The surface we are covering belongs to RimP, a ribosome maturation factor from the Bacteroidota/Chlorobiota group. It offers an exposed strand edge, a helix alongside, and loops at either end. Our 63-residue minibinder lays its first strand along that edge.

The target sequence is: MGCPAHFLFVLRIQPTTTVNILPDHVRIALLDACTAAGAELIDVTVRGTERQPLLDVTIDTLEGVSHEHCRDVSRGLDERLADDEWYGRLRAVDVSSPGADAPVKYLWQLKKHVGRTVRCTRTDGTVVEGTLVSATDDTLVLLPRRSGKPLDAPSQTTITSGDIASANVVISFS

The starting binder is: SEEKFEEALQELIDEGYEDLTISYRFKKVDRDDKEPGYYIILQLNGKPILVYDVDKDEAEILR

Computed backbone of the complex, before any changes:
Amino acid sequence: MGCPAHFLFVLRIQPTTTVNILPDHVRIALLDACTAAGAELIDVTVRGTERQPLLDVTIDTLEGVSHEHCRDVSRGLDERLADDEWYGRLRAVDVSSPGADAPVKYLWQLKKHVGRTVRCTRTDGTVVEGTLVSATDDTLVLLPRRSGKPLDAPSQTTITSGDIASANVVISFS
Amino acid sequence: SEEKFEEALQELIDEGYEDLTISYRFKKVDRDDKEPGYYIILQLNGKPILVYDVDKDEAEILR
């Protein structure tokens, strides 16, 4: 770490024209509320206007998200920030499960989706889509599907996290 | 105490809805200094399918 400290700070600044900056003490309270609720924080976004600021929180768990997880995070945040001026200006706070086919942030989020179709885009741009056999913190194992025909012999594809650019559950509605 | 939510959720499950996202929303009421409102919202592909008013125990399925 030979870089000046303010240079590293500049690299962490989010765009100010479309997203408000989340105060550090609010982020800490949110992490604590998630831990107390038995959930992991996946994403947090401040949006809206200065007059109508909104906080959007996404959480996940190994076994899935119930409305009770979302409630417990929301109420835990309220309790920790009851007297906070910045938090008191918020017009809405949403605590949500991830989108059903949203790219995961962590591979462990896929553990509950064994047996589902998963699409993985590798860092080299290649795509593997198949049945999820297993997921760990570091490894994704898929049974790839071929258009219209099974493979001559079953073969699994193991992809380590360093080779993964994105991964998501593929949902089908019709 | 969330009987209407559970009834509405079961109705959606019976109709074959899958892959719903859940949101717990705290929202301040405009125009007044009244108590904030709490809602449970189920979405499919970003479209609200169920809105449940926690304080009133009232559910609305949006088909």

Nobody has measured binding here; every structure and effect comes from a computational prediction. Each trial changes the running best, and every change is in the binder.

## Trial 1: positions 28 and 45

We begin with p.Lys28Leu and p.Asn45Asp, both in loops. Lys28 lies against target Leu90 and Arg91 and hydrogen-bonds to that loop's backbone; Asn45 rests on target Phe173. As far as predicted binding goes, the pair is detrimental.

Leu28 keeps the packing and the backbone pairing with Arg91 but loses the bonds to target Gly88 and Leu90, and Asp45 lets go of Phe173. Either loss could be responsible.

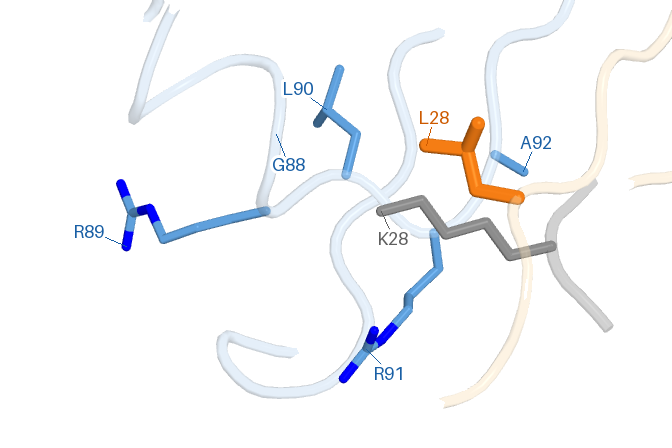
Here is p.Lys28Leu by target Leu90 and Arg91, with the old side chain gray, the new one orange and target residues blue. Each close-up shows one of several predicted models, with close polar atoms joined by dashes; a bond that most other predictions lack is treated as absent in the text.

## Trial 2: positions 24 and 29

Next come p.Tyr24Glu and p.Val29Trp. Tyr24, on the first strand, covers Cys70, Arg71 and Ser74 of the target helix and hydrogen-bonds to its Arg75; loop residue Val29 only grazes target Arg91. When you put these into the binder, predicted affinity holds.

Glu24 gives up Ser74 and Arg75 but forms a salt bridge with Arg71, while Trp29 spreads over target Gln52, Leu90 and Arg91. Gains may offset losses, and we keep the starting design.

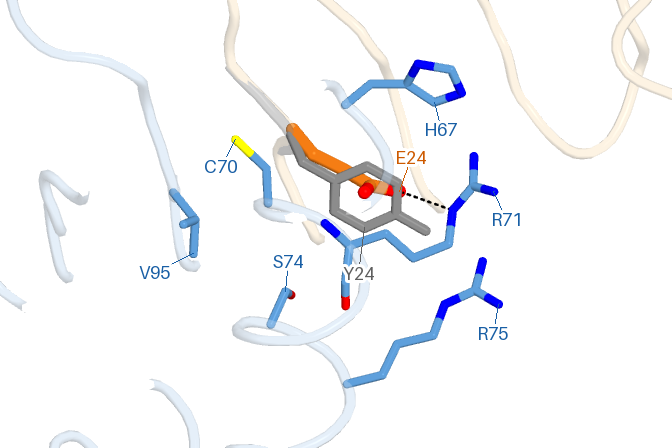
We see p.Tyr24Glu beside target Cys70, Arg71, Ser74 and Arg75.

## Trial 3: positions 24 and 28

Now p.Tyr24Asp and p.Lys28Glu replace the ring on the target helix and the lysine on the target loop. The modelled effect on binding is strongly detrimental.

Asp24 packs only against target Cys70, with no salt bridge to Arg71, and Glu28 loses the backbone pairing with target Arg91. Loosening two sites together probably explains the large drop.

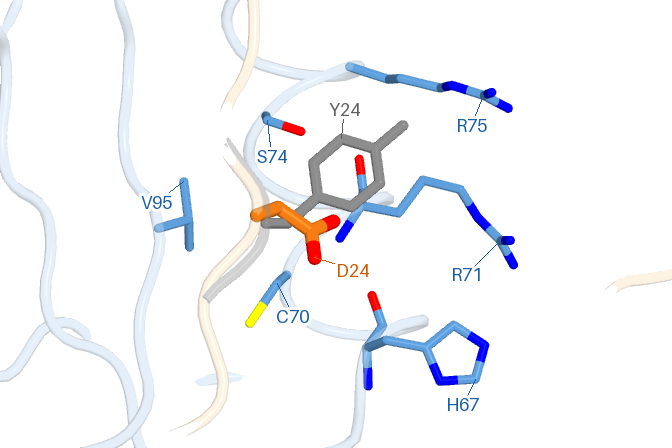
This is p.Tyr24Asp facing target Cys70, Arg71 and Ser74.

## Trial 4: positions 22 and 28

Take p.Ile22Val with p.Lys28Asp. Strand residue Ile22 touches target Ser66 and His67 and pairs with Ser97; Lys28 lies along target Leu90 and Arg91. For binding, the combination is predicted to be beneficial, and it becomes the running best.

Val22 sits against target Val65 and His67, still paired with Ser97. Asp28 keeps its backbone pairing with Arg91 and adds a salt bridge. An acid plausibly suits that arginine when the backbone stays in place, though we cannot separate the two changes.

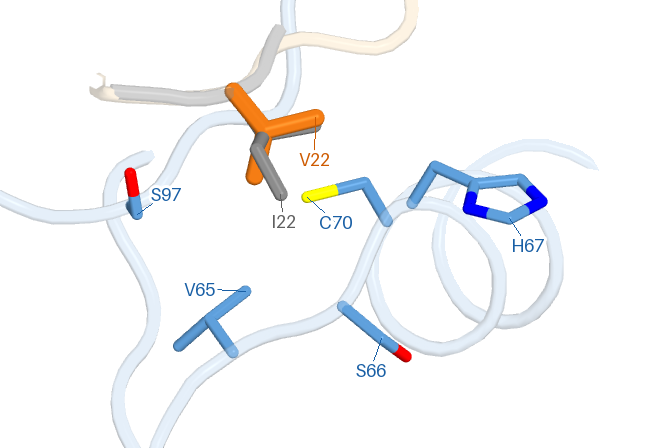
Here p.Ile22Val appears with target Val65, Ser66, His67 and Ser97.

## Trial 5: positions 5 and 24

We try p.Phe5Tyr and p.Tyr24Gln. Phe5, in the binder's first helix, leans on target His67, and Tyr24 still covers the target helix. With these in place, predicted affinity falls sharply.

Tyr5 retains His67. Gln24 loses target Ser74 and cannot make the salt bridge glutamate did, while binder Arg25 ends up near the like-charged target Arg47. I suspect the missing ring, but the added hydroxyl at position 5 may also cost something.

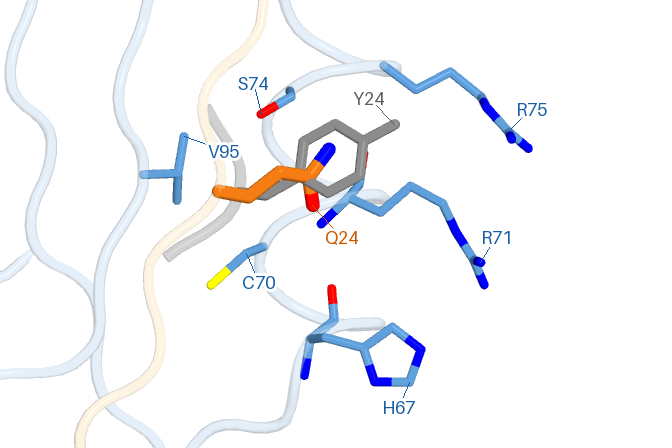
We see p.Tyr24Gln against target Cys70, Arg71 and Ser74.

## Trial 6: positions 26 and 27

Along the strand we make p.Phe26Lys and p.Lys27Leu. Phe26 contributes only backbone pairing with target Val93, and Lys27 brushes target Arg91 and Ala92. The computed effect on binding is favorable, so both join the running best.

Lys26 keeps the pairing and reaches Asp78 on the target helix to form a salt bridge. Leu27 remains marginal, although binder Val29 now settles against Arg91. The new charge pair is the likeliest explanation.

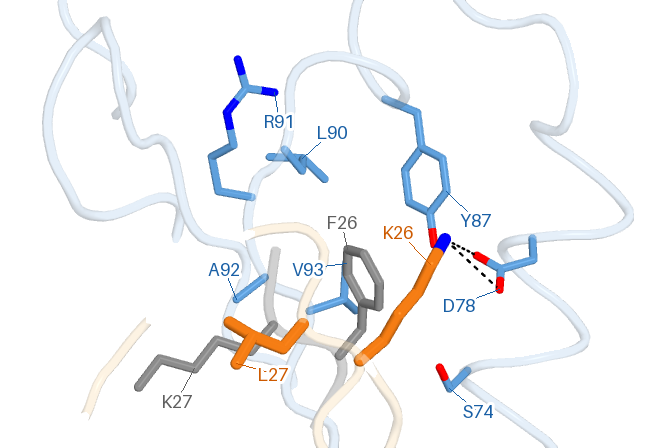
These are p.Phe26Lys and p.Lys27Leu near target Asp78, Arg91, Ala92 and Val93.

## Trial 7: positions 26 and 31

Consider p.Lys26Leu and p.Arg31Val. Lys26 holds target Asp78, and loop residue Arg31 rests on target Leu54. Where binding is concerned, the prediction is detrimental.

Leu26 keeps only its backbone pairing, and Val31 leaves Leu54. This fits the idea that Asp78 wants a positive partner, though position 31 may contribute.

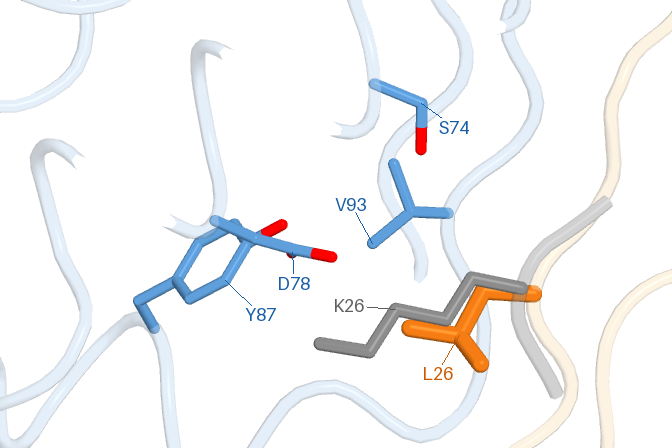
Here is p.Lys26Leu with target Asp78 and Val93.

## Trial 8: positions 24 and 25

Now we introduce p.Tyr24Lys and p.Arg25Glu. Tyr24 covers the helix and pairs with target Val95; its strand neighbor Arg25 forms a salt bridge with target Asp94. Put these into the binder and modelled affinity falls steeply.

Lys24 touches only target Ser74 and loses the backbone pairing, while Glu25 abandons Asp94. Each new charge resembles one nearby on the target, Arg71 or Asp94, so repulsion may be prying the strands apart.

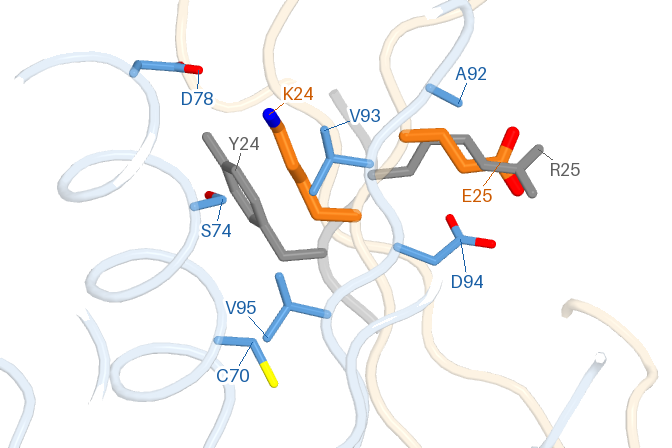
We see p.Tyr24Lys and p.Arg25Glu by target Cys70, Ser74, Asp94 and Val95.

## Trial 9: positions 23 and 31

Next are p.Ser23Ala and p.Arg31Leu. Strand residue Ser23 hydrogen-bonds to target Ser96, and Arg31 touches target Leu54. The predicted effect on binding is neutral.

Ala23 simply packs against Ser96, and Leu31 finds no lasting partner. Both original contacts look dispensable, which points toward Lys26 as the more important loss in trial 7.

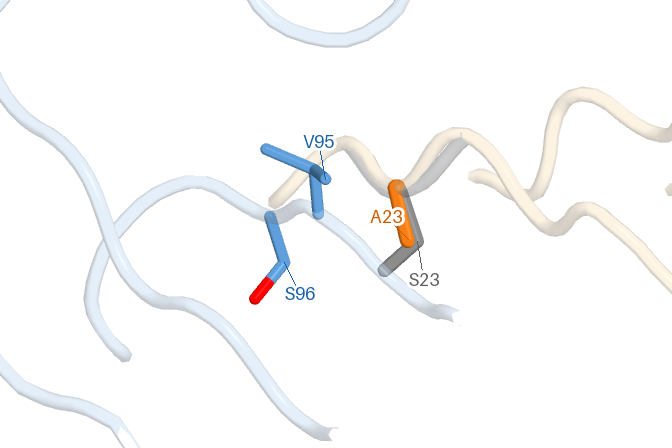
This is p.Ser23Ala beside target Val95 and Ser96.

## Trial 10: positions 5 and 27

We pair p.Phe5Ile with p.Leu27Phe. Phe5 lies on target His67, while Leu27 hardly reaches target Arg91 and Ala92. As far as computed binding goes, the pair is neutral.

Ile5 mostly withdraws from His67, and Phe27 packs on Ala92. Perhaps a small gain cancels a small loss, or neither matters much.

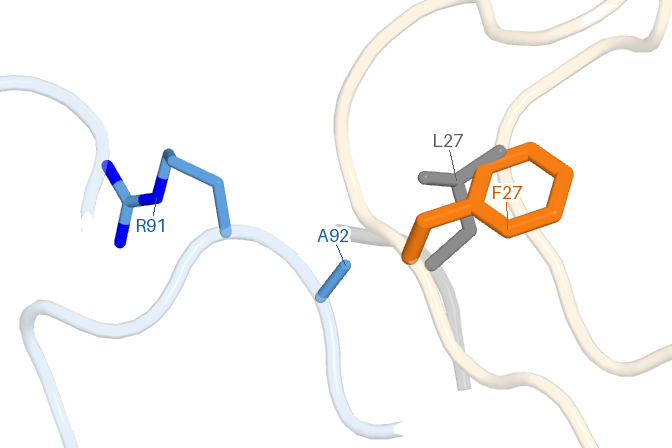
Here p.Leu27Phe is shown with target Arg91 and Ala92.

## Trial 11: positions 5 and 27 again

This time p.Phe5Ile comes with p.Leu27Met, starting from the same contacts. With these in the binder, expected affinity holds.

Met27 also reaches target Ala92, and Ile5 again only skims His67. Ring and flexible chain fare alike, suggesting that position 27 is undemanding.

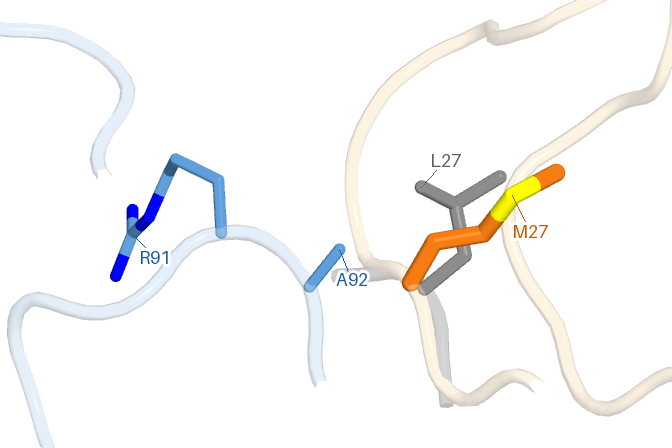
We see p.Leu27Met next to target Arg91 and Ala92.

## Trial 12: positions 21 and 25

On the strand we make p.Thr21Trp and p.Arg25Tyr. Thr21 sits against target Gly99, and Arg25 bridges to target Asp94. The modelled effect on binding is detrimental.

Trp21 gains packing and hydrogen bonds at target Ser96 and Ser97; Tyr25 lies on target Ala92 and Asp94 without a salt bridge. The added contacts do not pay off. Bulk or lost charge might be why, but the contacts cannot settle it.

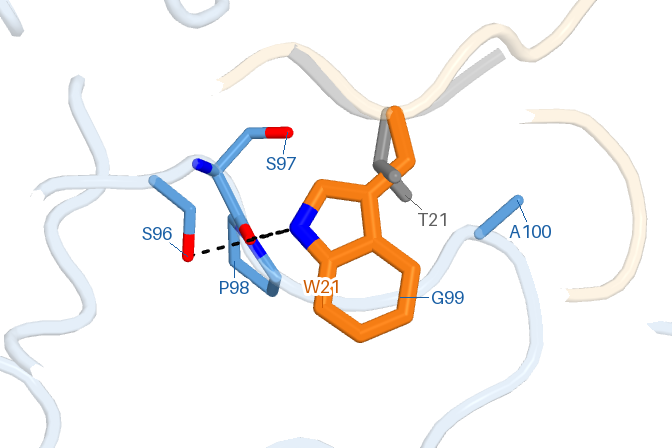
This is p.Thr21Trp by target Ser96, Ser97 and Gly99.

## Trial 13: positions 2 and 5

Now p.Glu2Gln accompanies p.Phe5Ile. Glu2, near the binder's amino terminus, hydrogen-bonds to target His67 and forms a salt bridge with target Arg71; Phe5 also contacts His67. For binding, these are predicted to be detrimental.

Neither new residue keeps a steady hold on the target. Since Ile5 was tolerated in other company, the cost probably comes from Gln2, or from releasing both positions at once.

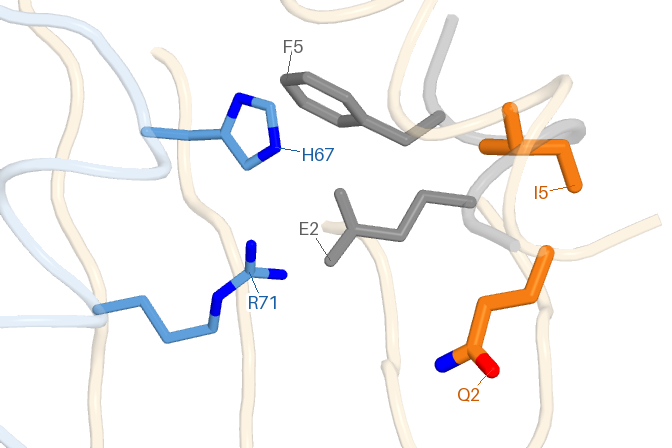
Here are p.Glu2Gln and p.Phe5Ile opposite target His67 and Arg71.

## Trial 14: positions 5 and 19

We move to p.Phe5Leu and p.Asp19Glu. Phe5 touches target His67; loop residue Asp19 packs against target Ala100 and Ile171 and bridges to Arg116. When you put these in, predicted affinity holds.

Leu5 stays on His67, and Glu19 keeps Arg116 and Ile171 while losing Ala100. Preserving the chemistry appears sufficient.

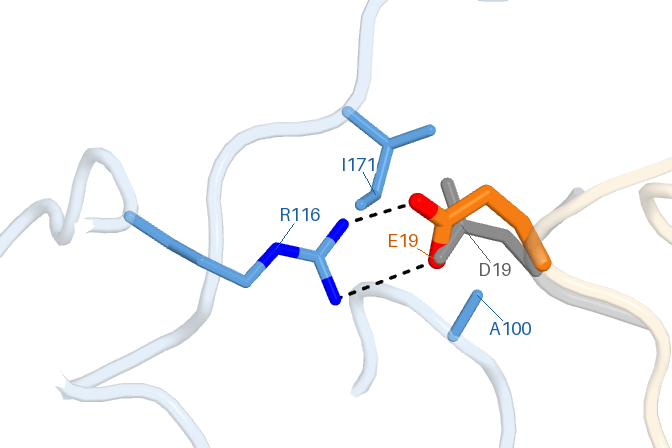
We see p.Asp19Glu among target Ala100, Arg116 and Ile171.

## Trial 15: positions 2 and 23

Take p.Glu2Leu and p.Ser23Thr. Glu2 engages target His67 and Arg71, and Ser23 bonds to target Ser96. The computed effect on binding is neutral.

Leu2 loses the salt bridge but packs on His67; Thr23 keeps its hydrogen bond and also touches target Asp94. Set beside trial 13, this suggests that covering His67 matters more than the charge at position 2.

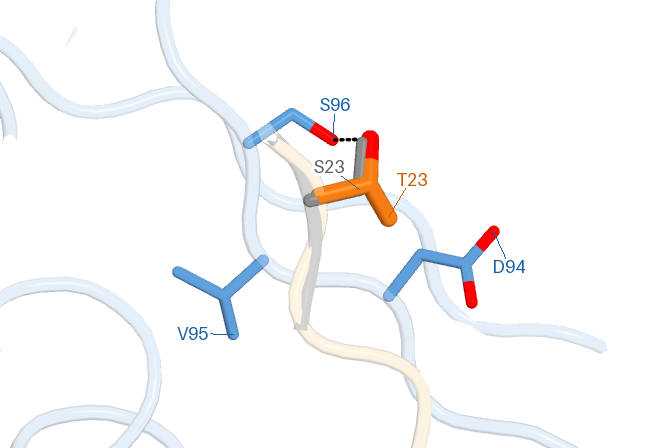
This is p.Ser23Thr with target Asp94 and Ser96.

## Trial 16: positions 27 and 28

Next come p.Leu27Gln and p.Asp28Ala. Leu27 is barely engaged, while Asp28 packs and pairs with target Arg91, its salt bridge no longer steady. As far as predicted binding goes, the two are neutral.

Gln27 stays peripheral, and Ala28 preserves both the packing and the pairing. A small residue with a well-placed backbone may therefore matter more here than an acid.

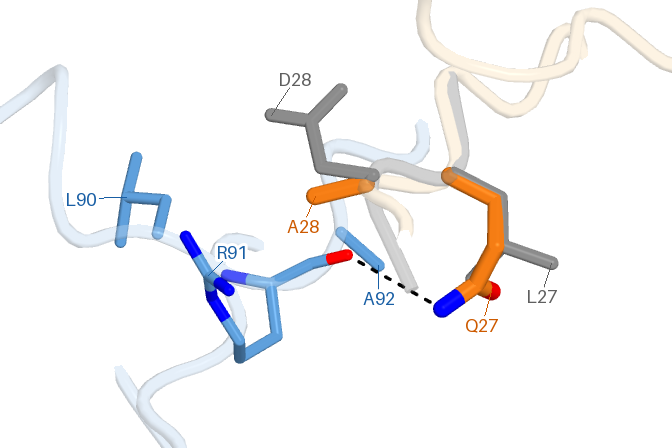
Here are p.Asp28Ala and p.Leu27Gln along target Leu90, Arg91 and Ala92.

## Trial 17: positions 21 and 25

We try p.Thr21Asn and p.Arg25Leu, replacing the residues on target Gly99 and Asp94. With these in the binder, modelled affinity holds.

Asn21 hydrogen-bonds to target Ser97, and Leu25 packs on Asp94. The salt bridge thus seems replaceable, at least alongside Asn21, so its loss alone may not explain trial 12.

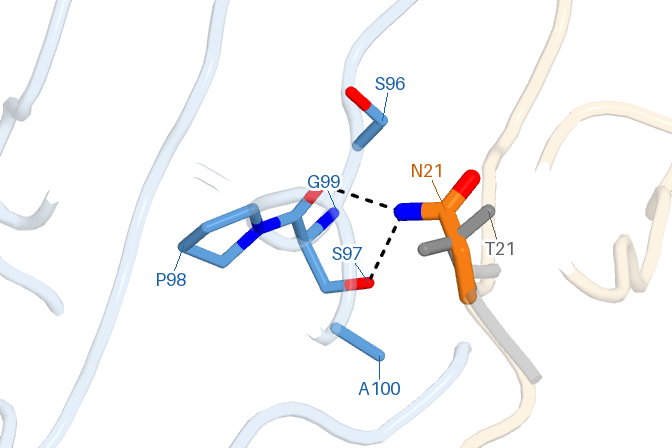
We see p.Thr21Asn near target Ser97 and Gly99.

## What this target wants

The best design overall comes from trial 6 and carries p.Ile22Val, p.Phe26Lys, p.Lys27Leu and p.Lys28Asp. It is predicted to bind far better than the start, with a confidently modelled interface.

Its sequence is: SEEKFEEALQELIDEGYEDLTVSYRKLDVDRDDKEPGYYIILQLNGKPILVYDVDKDEAEILR

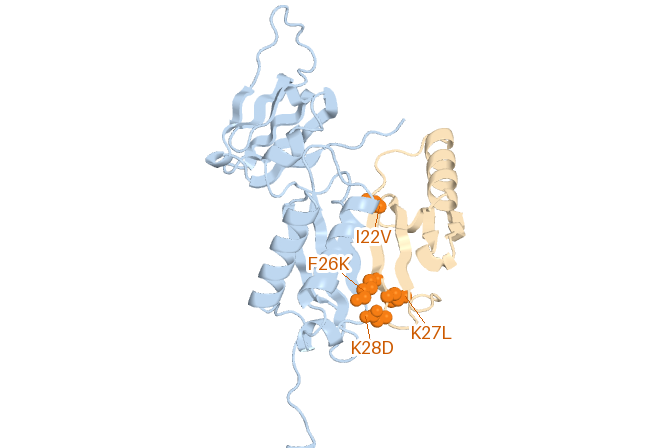
The whole final complex shows the target in pale blue, the binder in pale orange and the side chains that differ from the start as orange spheres.

The predictions favor unbroken backbone pairing, with binder positions 22, 24, 26 and 28 meeting target Ser97, Val95, Val93 and Arg91. On that frame they favor valine at 22, tyrosine at 24 over the target helix, lysine at 26 for target Asp78, and a small residue at 28. Glutamate at 24 holds up in the company of Trp29. At the edges, keep target His67 covered from position 2 or 5, and keep an acid at 19 for target Arg116. Positions 23, 27 and 31 look forgiving.

Because the changes came in pairs, the warnings are tentative. The predictions argue against aspartate, glutamine or lysine at 24, an acid at 25 facing target Asp94, leucine at 26, leucine or glutamate at 28, and large rings at 21 and 25 together.